Scientist: How does this starting nanobody sit on its target, a CoA-binding domain-containing protein from Bacteroidota?

Target: MKKKTLVLGASLKPNRYSNIAINRLVSNNQPTVAIGLREGTVNGVTIEKEQVDFKDIDTVTLYLGAKHQPEYYEYIVSLNPKRVIFNPGTENPEFYKILKANNIEVDLACTLVMLATNQY

Starting binder: EVQLVESGGRLVRTGGSLRLSCAASGRISEFMIIGWFRQAPGKEREVVAAIMVGDGISWHADFVKGRFTISRDNAKNTVYLQMNSLKPEDTAVYYCAAINFNTANGRLYVYWGQGTQVTVSS

In silico complex, binder last:
Amino acid sequence: MKKKTLVLGASLKPNRYSNIAINRLVSNNQPTVAIGLREGTVNGVTIEKEQVDFKDIDTVTLYLGAKHQPEYYEYIVSLNPKRVIFNPGTENPEFYKILKANNIEVDLACTLVMLATNQY
Amino acid sequence: EVQLVESGGRLVRTGGSLRLSCAASGRISEFMIIGWFRQAPGKEREVVAAIMVGDGISWHADFVKGRFTISRDNAKNTVYLQMNSLKPEDTAVYYCAAINFNTANGRLYVYWGQGTQVTVSS
Repeated sequence: MKKKTLVLGASLKPNRYSNIAINRLVSNNQPTVAIGLREGTVNGVTIEKEQVDFKDIDTVTLYLGAKHQPEYYEYIVSLNPKRVIFNPGTENPEFYKILKANNIEVDLACTLVMLATNQY
Repeated sequence: EVQLVESGGRLVRTGGSLRLSCAASGRISEFMIIGWFRQAPGKEREVVAAIMVGDGISWHADFVKGRFTISRDNAKNTVYLQMNSLKPEDTAVYYCAAINFNTANGRLYVYWGQGTQVTVSS
């Protein structure tokens, strides 16, 4: 089942987990869009700098530390995803409350492990 | 290729503690994720905890919340699972796995250990 995914906190550097995640999502045939600090392309996915109004986002996977998340609260809620995945190191209980209040699932997991074990 | 050998599984009483070890050998990447999985009788294999080799950041499944801790010793390429406050429902074969993503060709490689039995008695 395809789950269109926004990678938030994307990196052009191949040694970063967010970069690996984009590659793995594409290899898993998941429609993938990305937002990060630097524009560029990873495995055919353009990294946008701006809060683009992406449509039909099923999943947002976070590669941003908690201190960088507040500027995205309204944006992510506006995308109305089914779930937000908090990868290791991105945990943010304040954001869990906001997401749950808007009927968005909070998933404390590792995206790469989920993809590798067919649990995405 | 990566080889994984689990050890430390045994019979323990409810409320007891146990430490599992996963010795990794072969080509270890800084981008590798090493995790503990378990499979109880009649159930699907499920992830328990994982650790990112590069930065040491770890993740634990909700059902082990506060009871299990994954850690690693980089010098010995060994990953541990410290299990405290054990319950009968923790009874399972525990597997170590290494998940390696080759950034050059985009391929994912998963290497499994043979498993170690943990039994928690009433």

Colleague: Numbering sequentially along each chain, the binder's CDR1 lies against target N15, Y17 and L112, and CDR2 against Y17, P88, L108 and A109. CDR3 reaches target P14, I20, R24, V113 and A116, while framework residues cover V113 and T117. The structures are computed, and every effect I describe is a model's assessment of the interface, not a measurement.

Scientist: Binder M52 touches target Y17 and P88. Binder W59 touches P88, L108 and A109 and hydrogen-bonds to that leucine's backbone. Could M52I with W59F weaken the interaction?

Colleague: Unlikely; predicted binding stays similar, so the starting design remains the parent, the one we build on. I52 keeps only target Y17, and F59 meets P88, A109 and C110 without the hydrogen bond, which may therefore be dispensable.

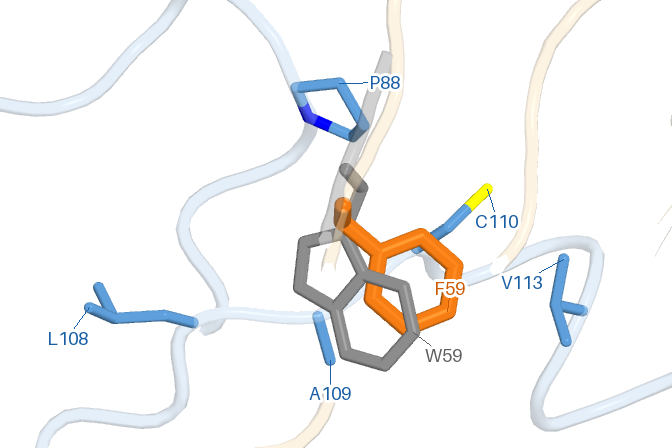
W59F beside target P88, L108, A109, C110 and V113, with the old side chain gray, the new orange and the target's residues blue. Here and below, any dashes link polar atoms that lie close in one sampled model; the text counts only contacts that most of the models share.

Scientist: Binder I57 rests on target P88, so if I introduce I57V, does binding go down?

Colleague: No, it is predicted to hold steady, and the parent stays. Valine still reaches target P88, so a shorter hydrophobic side chain seems sufficient.

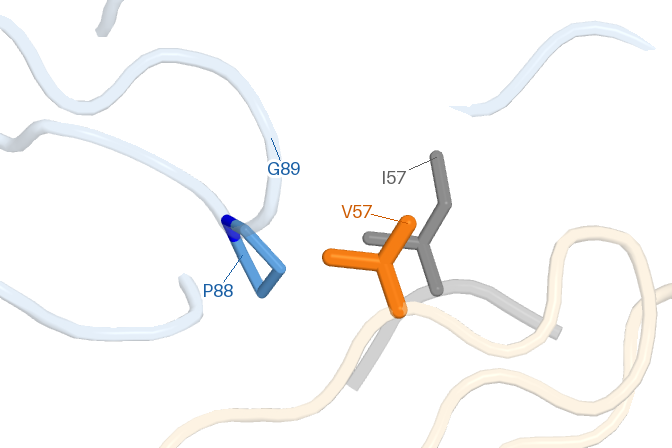
I57V beside target P88 and G89.

Scientist: Binder F31 lies against target N15. Is F31H something I'd regret ordering?

Colleague: No, predicted binding improves, and this becomes the parent. H31 settles against target I20 instead. A smaller, polar ring may sit more comfortably near the target's asparagine.

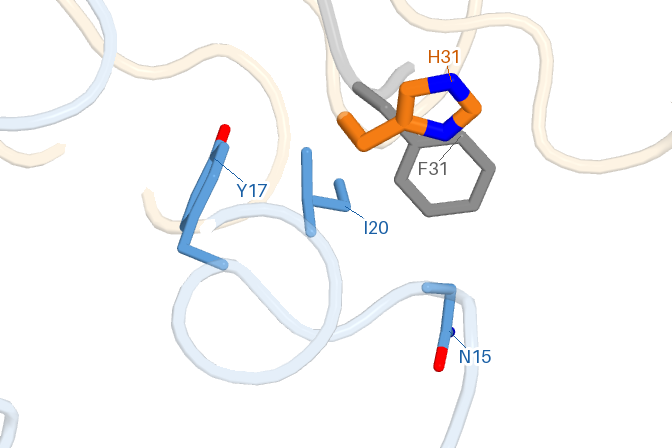
F31H among target N15, Y17 and I20.

Scientist: Binder I33 contacts target Y17, L112 and V113. Does I33V favour binding or disfavour it?

Colleague: The prediction disfavours it. The design has no reliable placement, so its contacts are unknown. Isoleucine's extra carbon may be needed to fill this hydrophobic patch.

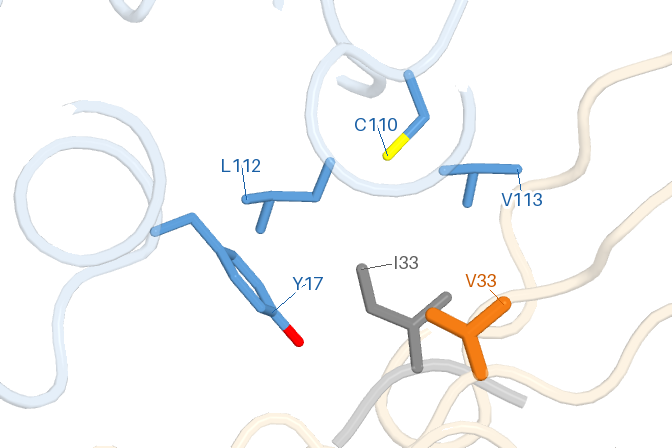
I33V with target Y17, C110, L112 and V113.

Scientist: Binder F101 sits against target I20, R24 and L112. If the binder carried F101N, would binding get stronger?

Colleague: No, it is expected to weaken. Again the model cannot place the binder with confidence. A small amide probably cannot cover the nonpolar surface that the ring does.

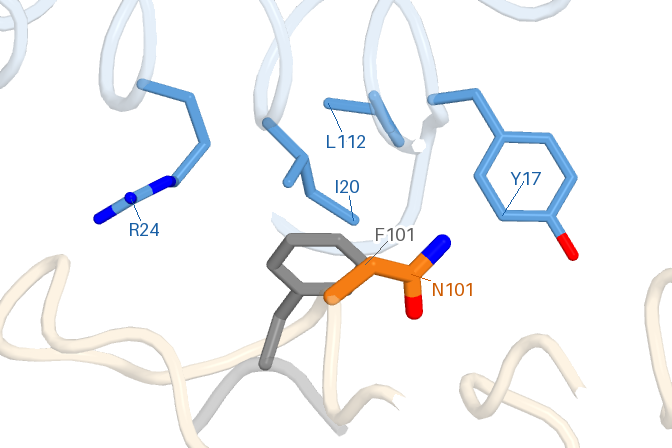
F101N with target Y17, I20, R24 and L112.

Scientist: Binder R107 only grazes target R24. Could R107S weaken the interaction?

Colleague: Unlikely; it is predicted to strengthen it, and the edit is kept. S107 also just grazes R24, while binder T103 gains contact with target I20. Removing a positive charge near the target's arginine plausibly eases repulsion.

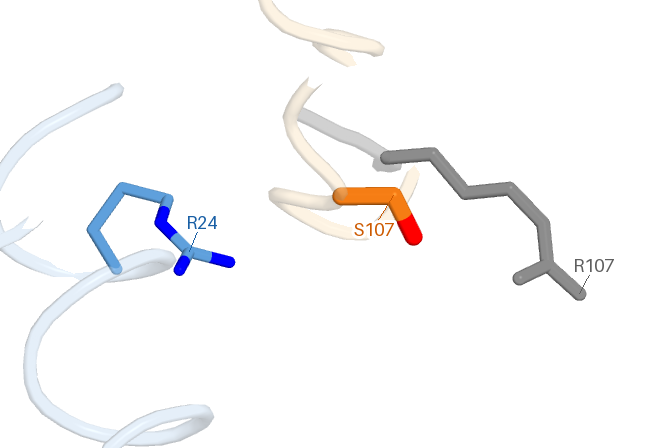
R107S near target R24.

Scientist: Binder S58 brushes target P88, and binder N105 has no lasting contact. If I introduce S58F and N105Q, does binding go down?

Colleague: Yes, predicted binding drops sharply. Neither position changes its contacts, but CDR1 loses three interactions: E30's hydrogen bond to target N15, H31's contact with target I20, and M32's backbone hydrogen bond to target Y17. The harm looks indirect, and I can't assign it to either edit.

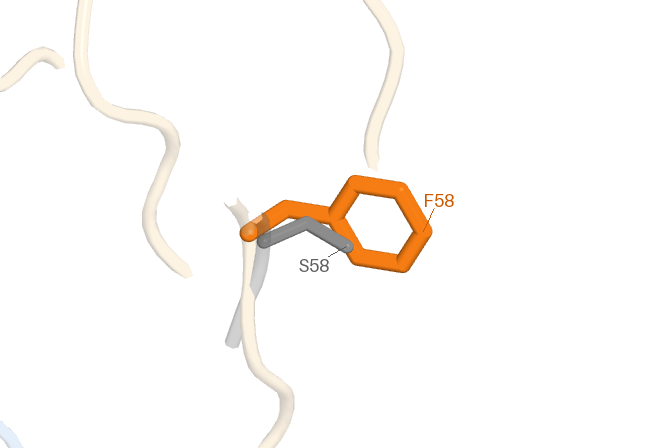
S58F, with no target residue close enough to draw.

Scientist: Binder E30 hydrogen-bonds to target N15 and, through its backbone, Y17. Binder T103 touches target P14 and I20. Would I regret ordering E30H with T103D?

Colleague: Probably; modelled binding gets much worse. H30 only skims target Y17, and D103 makes no steady contact. Losing the hydrogen bonds could matter, as could putting a charge beside nonpolar residues.

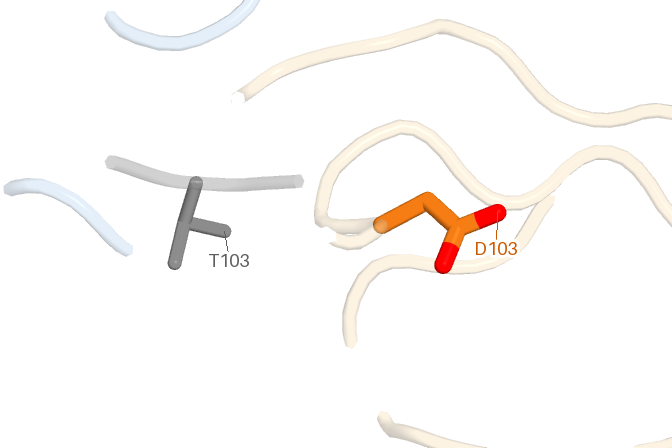
T103D, with the old binder laid onto the new pose and no target residue close enough to draw.

Scientist: Binder S107 is only lightly in contact with target R24. Does S107L favour binding or disfavour it?

Colleague: It strongly disfavours it in the prediction. L107 still hardly reaches R24. Binder H31 moves from target I20 to N15, and binder E30 and M32 lose their respective bonds to N15 and Y17. With serine beating both arginine and leucine, this position may prefer something small.

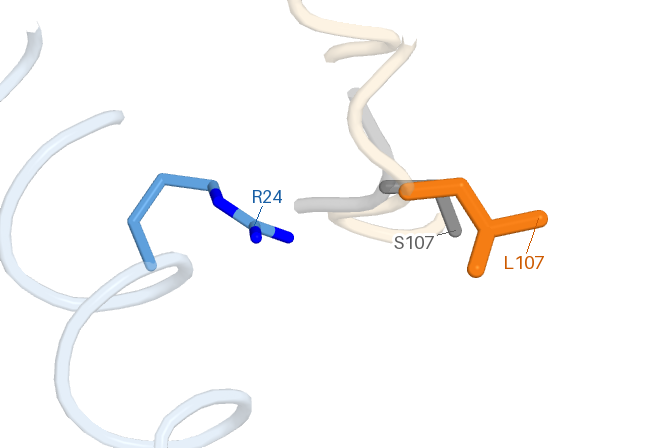
S107L near target R24.

Scientist: Binder T103 leans on target P14 and I20, and binder G106's backbone hydrogen-bonds to target R24. With T103S and G106E, would binding get stronger?

Colleague: No, it is predicted to weaken greatly. E106 keeps the backbone bond, but S103 merely brushes target P14 and R24. Binder H31 again trades I20 for N15, and the same E30 and M32 bonds disappear. Threonine's methyl group may help seat the loop, though the glutamate could also be responsible.

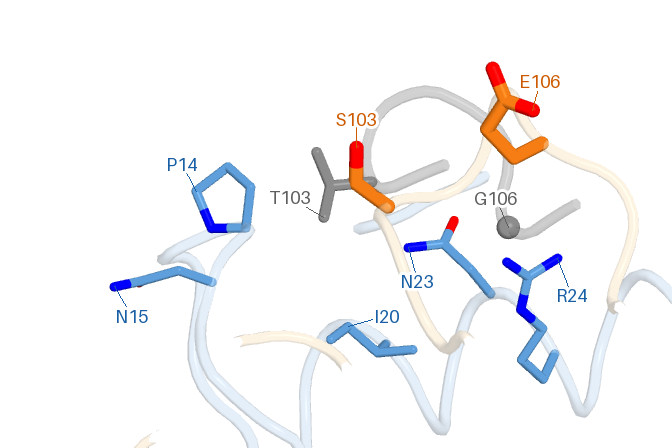
T103S and G106E with target P14, N15, I20, N23 and R24.

Scientist: Binder G54's backbone hydrogen-bonds to target Y17, and binder S58 skims target P88. Could G54S with S58D weaken the interaction?

Colleague: Yes, the model expects it to. S54 hydrogen-bonds to Y17 and D58 still skims P88, but binder V53 loses its backbone bond to Y17, and binder E30 its bond to target N15. Glycine may let the loop fit around the tyrosine, although the added charge clouds that reading.

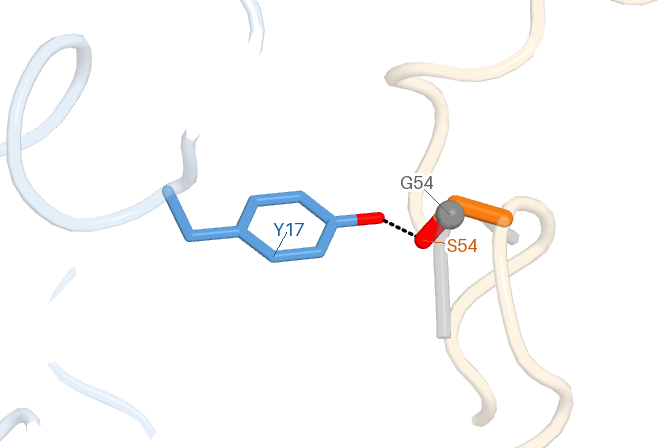
G54S beside target Y17.

Scientist: Binder M52 now contacts target Y17, P88 and C110, and binder I57 covers P88 and G89. If I introduce M52W and I57T, does binding go down?

Colleague: Yes, computed binding falls steeply. W52 keeps the same partners, while T57 scarcely reaches P88. The binder also loses E30's bond to target N15, V53's to Y17, and H31's contact with I20. Tryptophan may be too bulky, threonine too polar, or both.

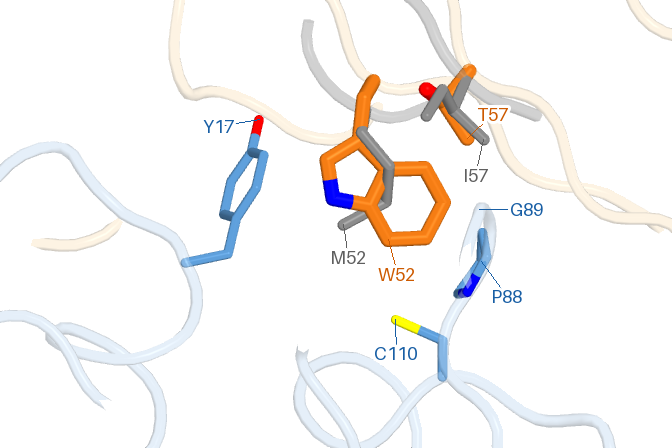
M52W and I57T with target Y17, P88, G89 and C110.

Scientist: Binder S58 still grazes target P88, and binder G106 offers just its backbone bond to target R24. Would I regret ordering S58I with G106N?

Colleague: No, predicted binding improves, and both edits join the parent. I58 has no stable contact. N106 keeps the R24 bond, rests against target N23, and hydrogen-bonds to N23's backbone and to target S27. An amide suits this polar stretch of helix and is the likelier contributor, but the edits aren't tested separately.

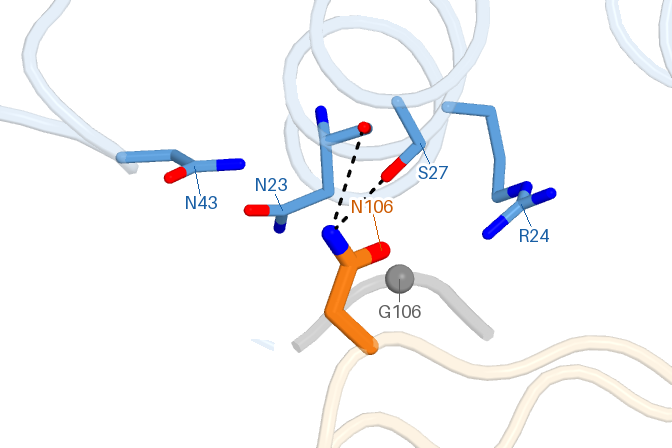
G106N with target N23, R24, S27 and N43.

Scientist: Binder I57 lies over target P88 and G89. Does I57R favour binding or disfavour it?

Colleague: Disfavours it, by the prediction. R57 forms a salt bridge with target D107, but the binder shifts. Its M32 and V53 lose their backbone bonds to target Y17, and its W59 leaves P88. The charge pair apparently doesn't repay those losses.

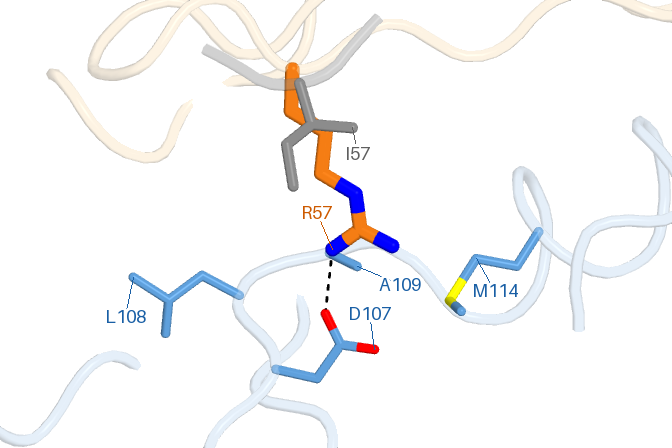
I57R with target D107, L108, A109 and M114, the old binder laid onto the new pose.

Scientist: Binder S29 has no consistent contact with the target. If the binder carried S29F, would binding get stronger?

Colleague: No, it is expected to weaken instead. F29 finds no steady partner either, so the contacts don't explain this result.

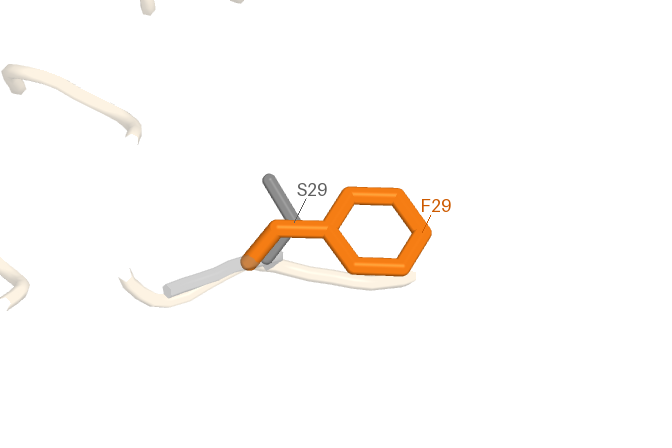
S29F, with no target residue near enough to show.

Scientist: Binder M32's backbone hydrogen-bonds to target Y17, and binder M52 touches Y17, P88 and C110. Could M32A with M52Y weaken the interaction?

Colleague: Unlikely; predicted binding strengthens, and both edits are kept. Y52 holds the same partners, while A32 only brushes Y17. Binder H31 gains a hydrogen bond to target N15's backbone and bonds to Y17 through its own backbone. Binder W59 gains target C110, and binder I57 loses target G89. Tyrosine may fit this surface well, or alanine may let CDR1 resettle; neither edit can take sole credit.

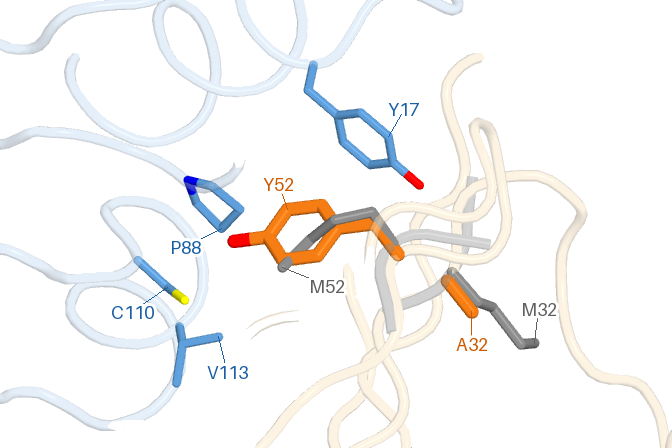
M52Y and M32A with target Y17, P88, C110 and V113.

Scientist: Which design comes out best overall?

Colleague: That one, carrying F31H, M32A, M52Y, S58I, G106N and R107S. Its predicted binding is far better than the starting design's, and its interface is modelled with confidence.

Final binder: EVQLVESGGRLVRTGGSLRLSCAASGRISEHAIIGWFRQAPGKEREVVAAIYVGDGIIWHADFVKGRFTISRDNAKNTVYLQMNSLKPEDTAVYYCAAINFNTANNSLYVYWGQGTQVTVSS

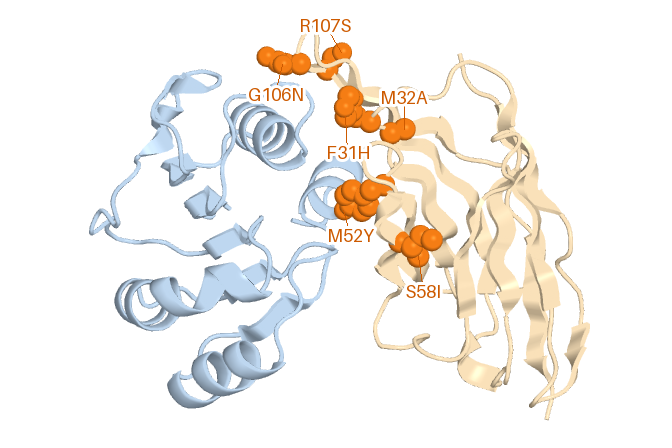
The final complex, with the target pale blue, the binder pale orange and side chains that differ from the start as orange spheres.

Scientist: So what does this target want from a binder?

Colleague: The predictions favour surrounding target Y17 with backbone hydrogen bonds, here from binder H31, V53 and G54, with Y52 and D55 alongside. They prefer histidine to phenylalanine at binder position 31, and tyrosine at 52 does well paired with alanine at 32.

They also favour hydrophobic cover: binder I33 on target L112 and V113, F101 and T103 on target I20, and I57 and W59 on target P88. Valine serves about as well at 57. Binder F37, V47, I99 and W112 extend that cover over target V113, A116 and T117. Near target N23 and R24, the preference is for neutral polar residues, asparagine at binder 106 and serine at 107.

The predictions argue against shrinking binder I33, swapping F101 for a small polar residue, or placing arginine at 57, phenylalanine at 29 or a large side chain at 107. Replacing binder G54 or T103 also looks risky, though that evidence comes from paired edits. Check the whole interface after any edit, since several poorer designs keep their local contacts while losing bonds to target N15 and Y17.